Engineer: Which surface of the target does the binder cover?

Analyst: It covers a largely nonpolar patch of strands and adjoining loops on a Chitinophaga protein annotated as "outer membrane insertion C-terminal signal", of which this sequence may be one domain. All structures and binding effects discussed here are computed, not measured.

Engineer: The target sequence is: MRMLTTLFLFTCIAAQAQDSTAKKLRFSLEGMIGVSFGNSLTAINVGGPHLKLKVGEQWSVGICALPSLFIHEGKPEPKLGLGFRVDYRRFVFLVPGYYLSNQSRWLWSYGIGYKFH

The starting binder, a nanobody, is: QLQLVESGGGLVQPGGSLRLSCEASGSISKILLTAWYRQAPGKQRELVAWILIGDITYYADSVKGRFTISRDNAKNTVYLQMNSLRPEDTAIYYCAAIQLAPMGVGTHWGKGTPVTVSS

The two are predicted to dock like this:
Amino acid sequence: MRMLTTLFLFTCIAAQAQDSTAKKLRFSLEGMIGVSFGNSLTAINVGGPHLKLKVGEQWSVGICALPSLFIHEGKPEPKLGLGFRVDYRRFVFLVPGYYLSNQSRWLWSYGIGYKFH
Amino acid sequence: QLQLVESGGGLVQPGGSLRLSCEASGSISKILLTAWYRQAPGKQRELVAWILIGDITYYADSVKGRFTISRDNAKNTVYLQMNSLRPEDTAIYYCAAIQLAPMGVGTHWGKGTPVTVSS
């Protein structure tokens, strides 16, 4: 029940944001490189599709898909990170999640990226 | 397409040395990591070492101090210098590269080179 409530609230918030803030909402692709860390987890992230909302002169918040080199317990693999971002100027504060299909769970990480365009 | 070709395997006595080479050709841009794996008969493939685009390296505990991974960007080649070889190092050694592509990040594998350490 709580997961359905959370999903419903998120979809309602997204719909409201789309209706009232369309001028501030941007979908883009960009050059970026970042690193993120979690429990036994290091990832090198590169830029991918993202959707963000400008919330200040130099600040944006959003969601992103990040193609990544995912290193978990020393074992490298390619994996898509899905998560949240906060942009300040050229810096990006990242919270990517990675799904482990063999354990049916998400690993969350946090890190910093730099935009070079 | 990215192609990886391993070489340098063979038969060597315990305590000996070999240098494996992994030459990349074709679409070689945006390789983030190159790794060596090995697979002994009847066992699962295991990670041996890797080298990142920034020359940061990693070694499995079983090979630390004996194996060294390095890169020559002019030749698009990654090397695995294997010293103080032991019979338990006997395996087929595979090169793998993790490469950035427009819609993701992908792994490419070589065909492997056999290494036998035996008296």
């Amino acid at each position: 029940m709580r997961m359905l409530t959370t999903l419903f609230l998120f979809t309602c918030i997204a719909a409201q944001a789309q209706d009232s803030t369309a001028k501030k909402l941007r979908f883009s692709l960009e050059g970026m490189i970042g690193v993120s860390f979690g429990n036994s987890l290091t990832a090198i992230n590169v830029g991918g599709p993202h959707l963000k909302l400008k919330v200040g002169e130099q600040w944006s918040v959003g969601i992103c898909a990040l193609p990544s080199l995912f290193i978990h317990e020393g074992k490298p693999e390619p994996k898509l990170g899905l998560g949240f971002r906060v942009d300040y100027r050229r810096f990006v504060f990242l919270v990517p999640g990675y799904y482990l299909s063999n354990q049916s769970r998400w690993l969350w990480s946090y890190g910093i990226g730099y935009k070079f365009h | 397409q990215l192609q990886l070709v391993e070489s340098g395997g063979g038969l060597v006595q315990p305590g000996g040395s070999l240098r494996l080479s992994c030459e990349a050709s074709g679409s070689i841009s945006k390789i983030l990591l190159t790794a060596w794996y090995r697979q002994a008969p009847g066992k699962q493939r295991e990670l041996v070492a890797w080298i990142l685009i920034g020359d940061i390296t990693y070694y499995a505990d079983s090979v630390k101090g004996r194996f060294t991974i390095s890169r020559d960007n002019a030749k698009n080649t990654v090397y695995l210098q294997m010293n103080s070889l032991r019979p338990e190092d006997t395996a087929i050694y595979y090169c793998a590269a993790i490469q950035l592509a427009p819609m993701g990040v992908g792994t490419h594998w070589g065909k492997g080179t056999p290494v036998t350490v035996s008296s």

Numbering runs sequentially along each chain, with no antibody scheme. In the binder's CDR3, Ile98 rests against target Leu69, Pro76, Glu77 and Pro78. What does isoleucine 98 to valine do?

Analyst: Predicted affinity decreases, so isoleucine stays. The variant has no reliable placement on the target. Valine is one carbon smaller and probably fills this space less well.

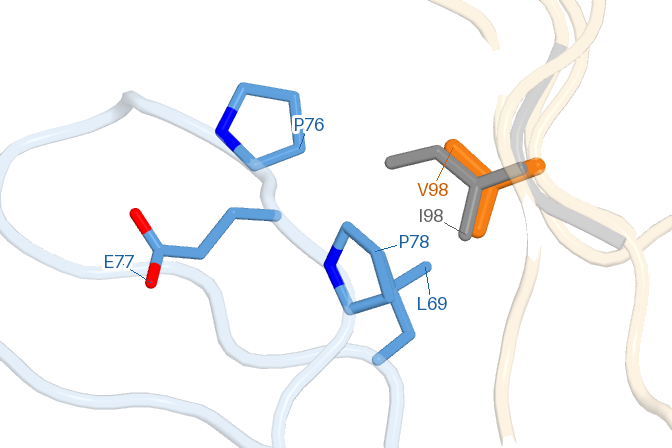
Isoleucine 98 to valine, with the old side chain gray, the new one orange, and target Leu69, Pro76, Glu77 and Pro78 blue. Throughout, dashed lines are the polar contacts of just the one model drawn; the text counts only contacts that most of the models share.

Engineer: Ala101 in CDR3 has no consistent target contact. What about alanine 101 to leucine?

Analyst: Predicted affinity increases greatly, making this the best design so far, on which the next substitution is made. Leucine finds no consistent partner either, so the contacts do not explain the gain.

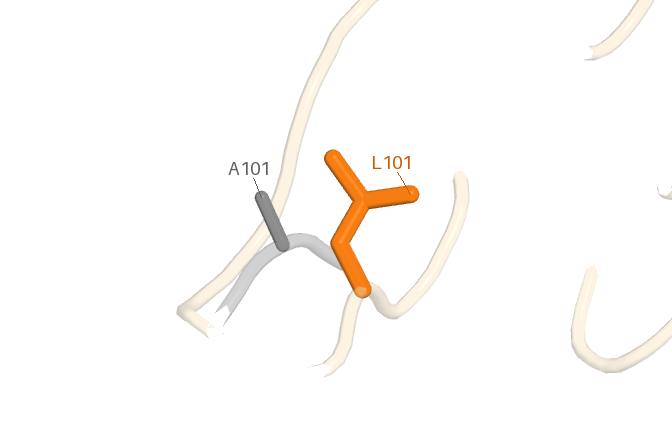
Alanine 101 to leucine, with no target residue near enough to draw.

Engineer: In the same loop, Gly104 grazes target Pro67. How does glycine 104 to leucine fare?

Analyst: It decreases predicted affinity, and glycine is kept. Leucine also just grazes Pro67, while binder Met103 picks up target Leu29. Neither accounts for the loss.

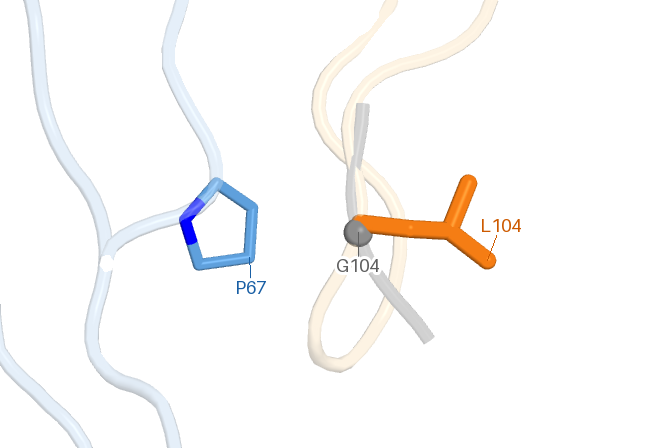
Glycine 104 to leucine, beside target Pro67.

Engineer: Trp50 in CDR2 lies against target Ile71 and Pro76 and hydrogen-bonds to the Gly74 backbone. What follows from tryptophan 50 to methionine?

Analyst: A large decrease in predicted affinity, with the binding arrangement uncertain. Methionine lacks both the broad ring and its hydrogen-bond donor, and either loss could matter. Trp50 remains.

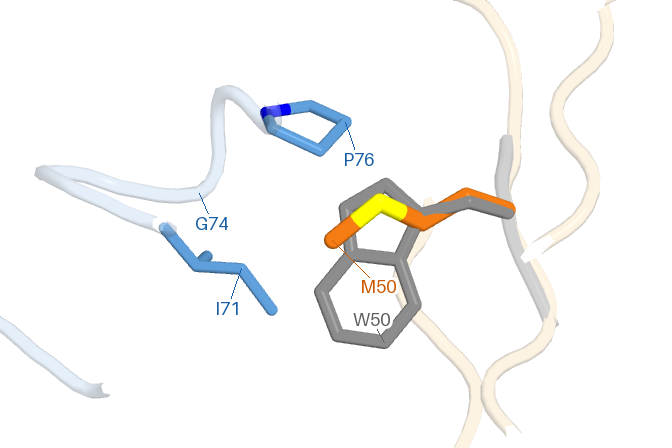
Tryptophan 50 to methionine, overlaid on the earlier design's pose with target Ile71, Gly74 and Pro76.

Engineer: And leucine 33 to valine, in CDR1, where the leucine meets target Leu69 and Pro76?

Analyst: Predicted affinity decreases sharply, so leucine stays. No dependable pose emerges, but the shorter valine plausibly cannot reach those nonpolar partners.

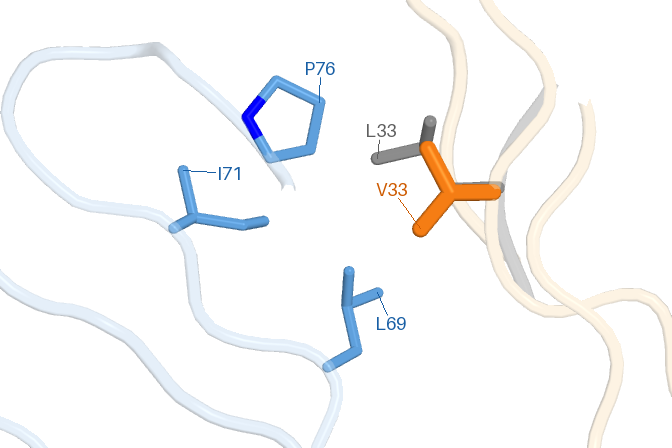
Leucine 33 to valine, overlaid on the earlier design's pose with target Leu69, Ile71 and Pro76.

Engineer: Tyr58 in CDR2 sits against target Gly74. What happens with tyrosine 58 to glutamine?

Analyst: The variant is set aside, as predicted affinity decreases greatly. Its placement is unclear. This design may depend on a flat ring covering the backbone that glycine leaves exposed.

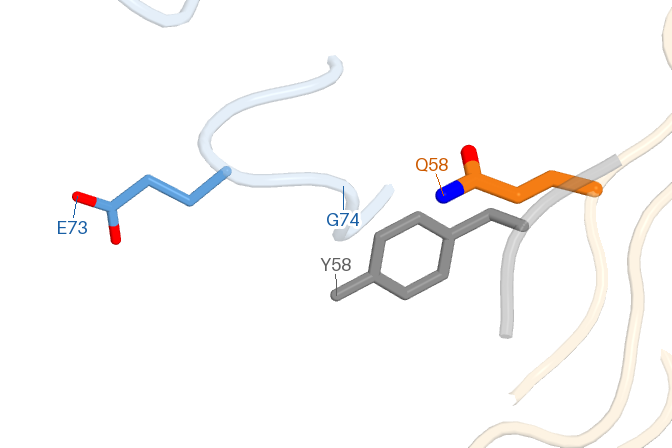
Tyrosine 58 to glutamine, near target Glu73 and Gly74.

Engineer: Thr107 in CDR3 only brushes target Pro78. What about threonine 107 to glutamine?

Analyst: There is a steep decrease in predicted affinity, and no trustworthy pose. So light a contact hardly explains it, though threonine's branching near the backbone may help shape the loop. Threonine is retained.

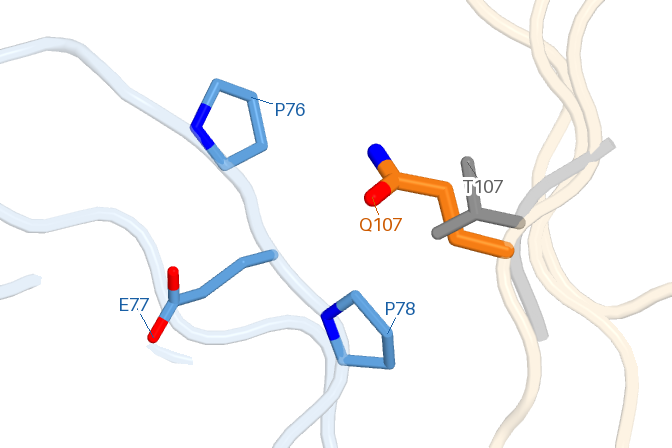
Threonine 107 to glutamine, near target Pro76, Glu77 and Pro78.

Engineer: Binder Ile98 still touches target Leu69, Pro76, Glu77 and Pro78. How does isoleucine 98 to tyrosine compare?

Analyst: Predicted affinity increases, and Tyr98 joins Leu101 in the best design so far. It keeps those partners except Glu77, and aromatic rings often stack well on prolines, a likely reason for the gain. Elsewhere, binder framework residue Leu47 meets target Lys75, and binder Val105 trades target Pro67 for Leu69.

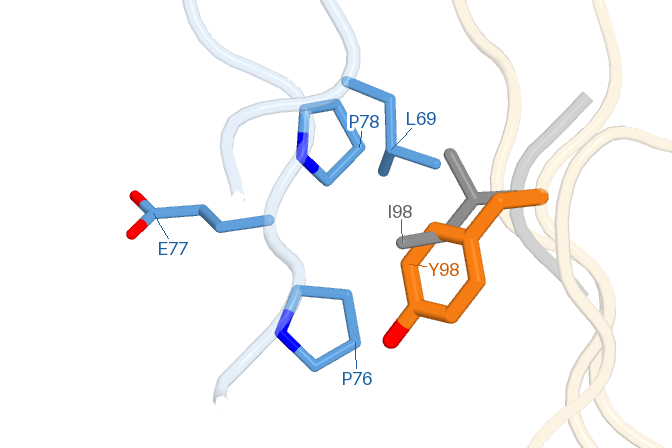
Isoleucine 98 to tyrosine, among target Leu69, Pro76, Glu77 and Pro78.

Engineer: With binder Thr107 still skimming target Pro78, what does threonine 107 to valine do?

Analyst: Predicted affinity is about the same, so threonine stays. Valine sits more fully against Pro78. Since it shares threonine's shape and glutamine does not, shape probably matters more here than the hydroxyl.

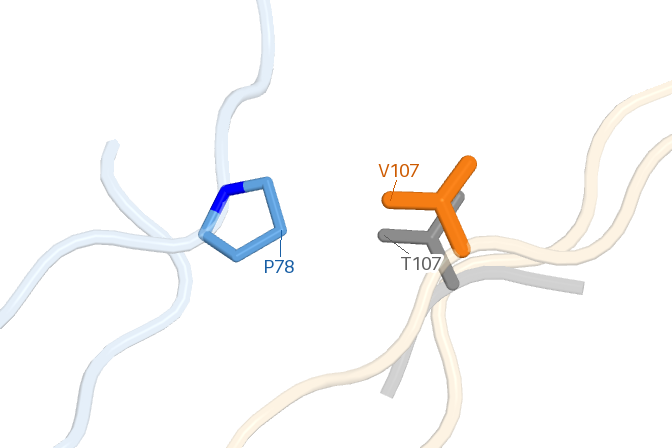
Threonine 107 to valine, beside target Pro78.

Engineer: Binder Gly104 now lightly touches target Val46 and Pro67. What about glycine 104 to leucine in this design?

Analyst: It leaves predicted affinity essentially level and is not adopted. Both contacts stay faint, while binder Met103 gains target Leu29, Gly47 and Gly48. In neither design do the added contacts bring a benefit.

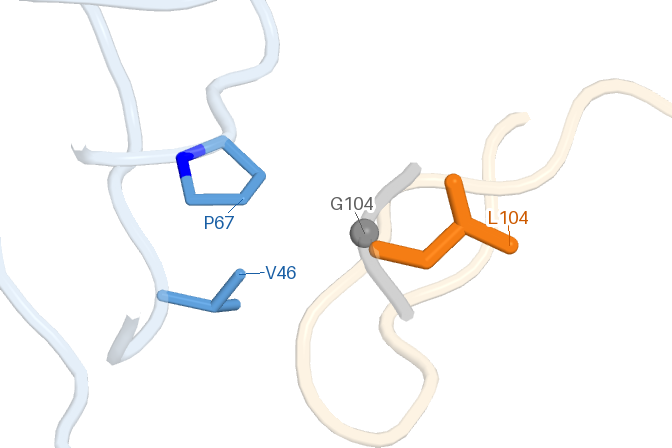
Glycine 104 to leucine, near target Val46 and Pro67.

Engineer: Binder Tyr98 covers target Leu69, Pro76 and Pro78. What comes of tyrosine 98 to aspartate?

Analyst: Predicted affinity decreases greatly, and the binder cannot be placed with confidence. A short, charged side chain would probably give up water with little in return on this nonpolar patch. Tyrosine is kept.

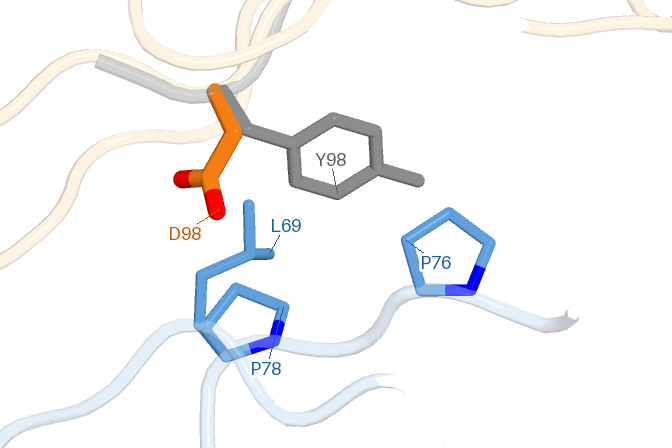
Tyrosine 98 to aspartate, overlaid on the earlier design's pose with target Leu69, Pro76 and Pro78.

Engineer: Gly106 in CDR3 makes no lasting target contact. And glycine 106 to tyrosine?

Analyst: Predicted affinity hardly moves, so glycine remains. The ring finds no regular partner, which may be why, although binder Leu47 gains target Pro76 and binder Met103 gains target Leu29 and Gly48.

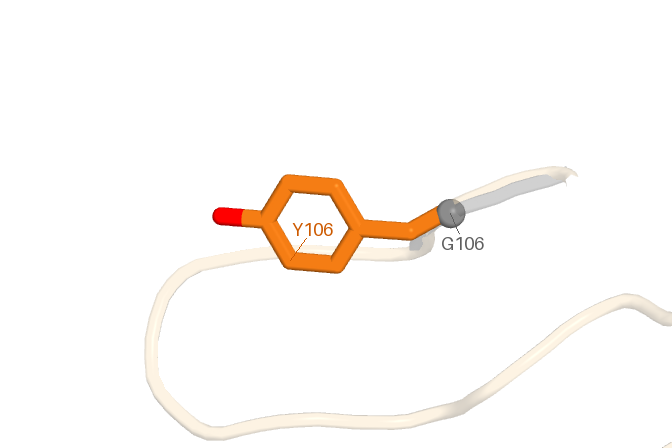
Glycine 106 to tyrosine, with no target residue close enough to show.

Engineer: Leu32 in CDR1 currently contacts target Ile44 and Leu69. How does leucine 32 to valine fare?

Analyst: It increases predicted affinity, and Val32 is carried forward. Valine keeps only Ile44, but binder Leu33 gains target Ile71 and binder Leu100 gains target Ile44. The smaller side chain may let its neighbours settle closer.

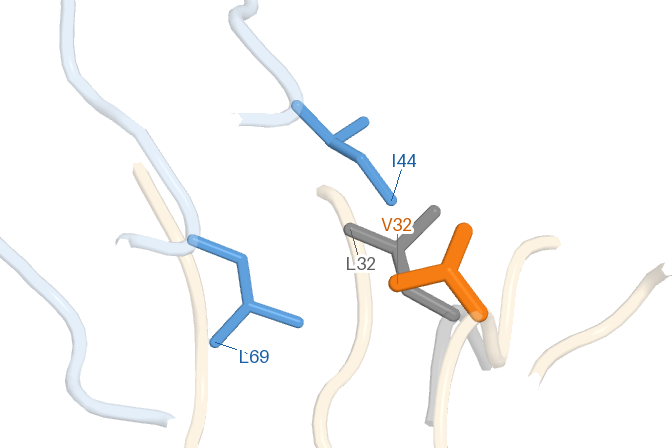
Leucine 32 to valine, beside target Ile44 and Leu69.

Engineer: In that design, binder Tyr98 still lies on target Leu69, Pro76 and Pro78. What about tyrosine 98 to isoleucine?

Analyst: Predicted affinity decreases steeply, with no reliable pose, so Tyr98 stays. This fits the earlier comparisons, which suggest that the site rewards a broad, uncharged surface.

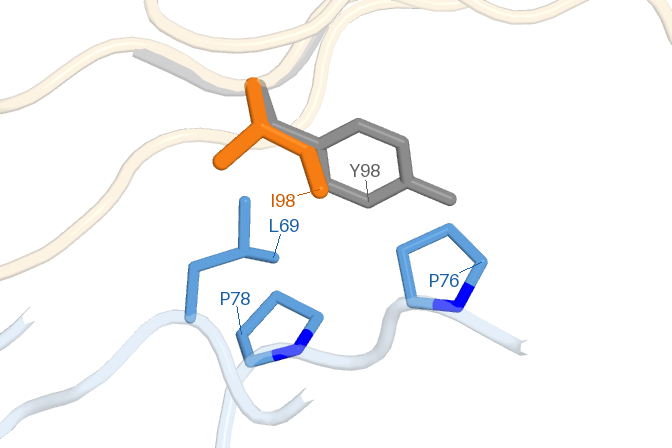
Tyrosine 98 to isoleucine, overlaid on the earlier design's pose with target Leu69, Pro76 and Pro78.

Engineer: Leu100 in CDR3 nestles against target Ile44 and Val46. What does leucine 100 to methionine give?

Analyst: A decrease in predicted affinity, so leucine is retained. Methionine keeps both partners and adds target Asn45, but its more flexible chain may cost more to hold in place.

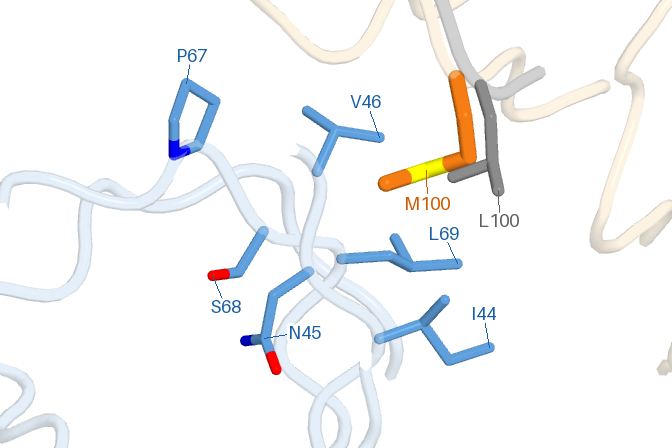
Leucine 100 to methionine, with target residues including Ile44, Asn45 and Val46.

Engineer: Met103 in CDR3 now leans on target Leu29. What about methionine 103 to leucine?

Analyst: Predicted affinity is effectively unchanged, and methionine stays. Leucine touches the same residue, so either nonpolar side chain seems to serve.

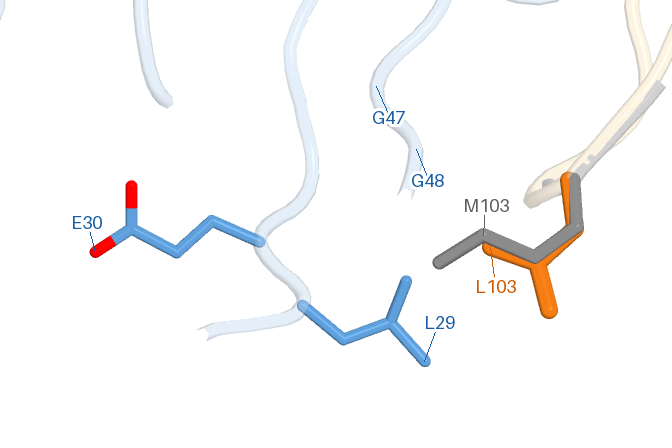
Methionine 103 to leucine, near target Leu29, Glu30, Gly47 and Gly48.

Engineer: Consider tyrosine 98 to arginine, replacing the binder's ring over target Leu69, Pro76 and Pro78. What is the effect?

Analyst: Predicted affinity decreases greatly, so tyrosine remains. Arginine keeps Leu69 and hydrogen-bonds to the Pro76 backbone, but no longer packs against either proline. Binder Leu47 loses target Lys75 and binder Val105 loses target Pro78, while binder Trp50 gains target Ile71. The new interactions apparently cannot replace the lost packing.

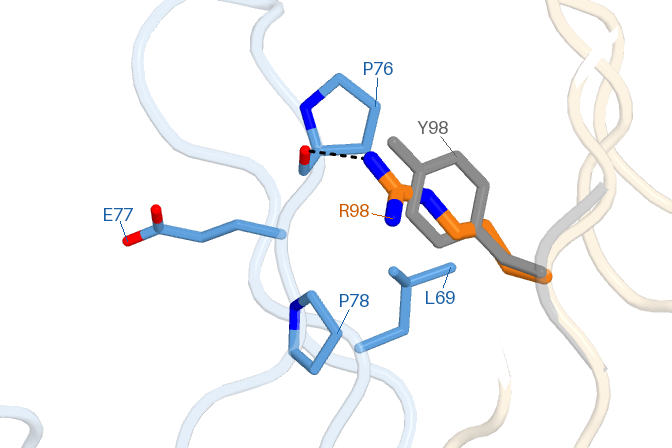
Tyrosine 98 to arginine, among target Leu69, Pro76, Glu77 and Pro78.

Engineer: Binder Tyr58 still rests on target Gly74. What does tyrosine 58 to glutamine do in the best design so far?

Analyst: This time predicted affinity holds about steady, and tyrosine is kept. Glutamine only grazes Gly74. The binder has acquired Tyr98 and Val32 since the earlier comparison, and together they may reduce its reliance on Tyr58, though no variant separates their roles.

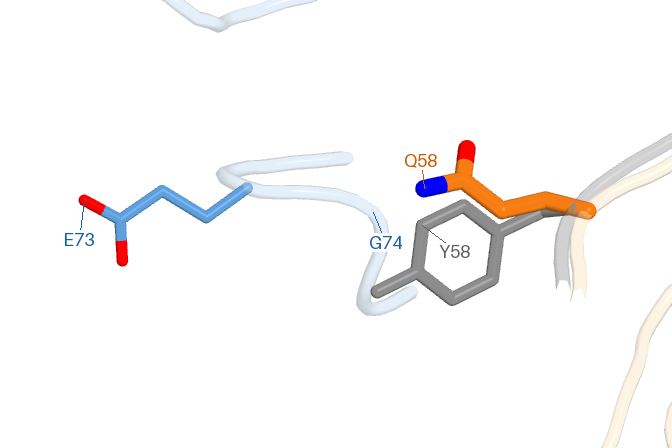
Tyrosine 58 to glutamine, beside target Glu73 and Gly74.

Engineer: Which design is best overall?

Analyst: The one combining leucine 32 to valine, isoleucine 98 to tyrosine and alanine 101 to leucine. Its predicted affinity is far above the starting design's, and its interface is modelled with confidence.

Its sequence is: QLQLVESGGGLVQPGGSLRLSCEASGSISKIVLTAWYRQAPGKQRELVAWILIGDITYYADSVKGRFTISRDNAKNTVYLQMNSLRPEDTAIYYCAAYQLLPMGVGTHWGKGTPVTVSS

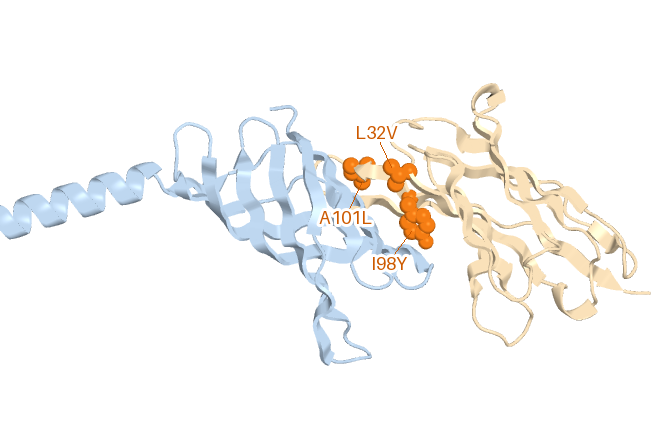
The whole final complex, with the target pale blue, the binder pale orange, and side chains that differ from the start as orange spheres.

Engineer: What does this target want from a binder?

Analyst: The predictions favor close, uncharged packing over target Leu69, Pro76 and Pro78. At binder position 98, tyrosine's aromatic ring does best among the side chains tried. Position 33 appears to need leucine's reach, and position 50 prefers tryptophan, which offers both a ring and a hydrogen bond to the target's Gly74 backbone.

Against target Ile44, the predictions favor a compact valine at binder position 32 and leucine at 100, which also covers target Val46. Leucine at binder position 101 is strongly favored, though no direct contact explains it. Binder position 107 accepts small, branched threonine or valine, 103 takes methionine or leucine, and tyrosine is the safer choice at 58, where its importance depends on the rest of the design.

On the binder, the predictions argue against charged or small side chains at 98, valine at 33, methionine at 50 or 100, and glutamine at 107. Added bulk at 104 or 106 brings no predicted gain, even when extra contacts appear elsewhere.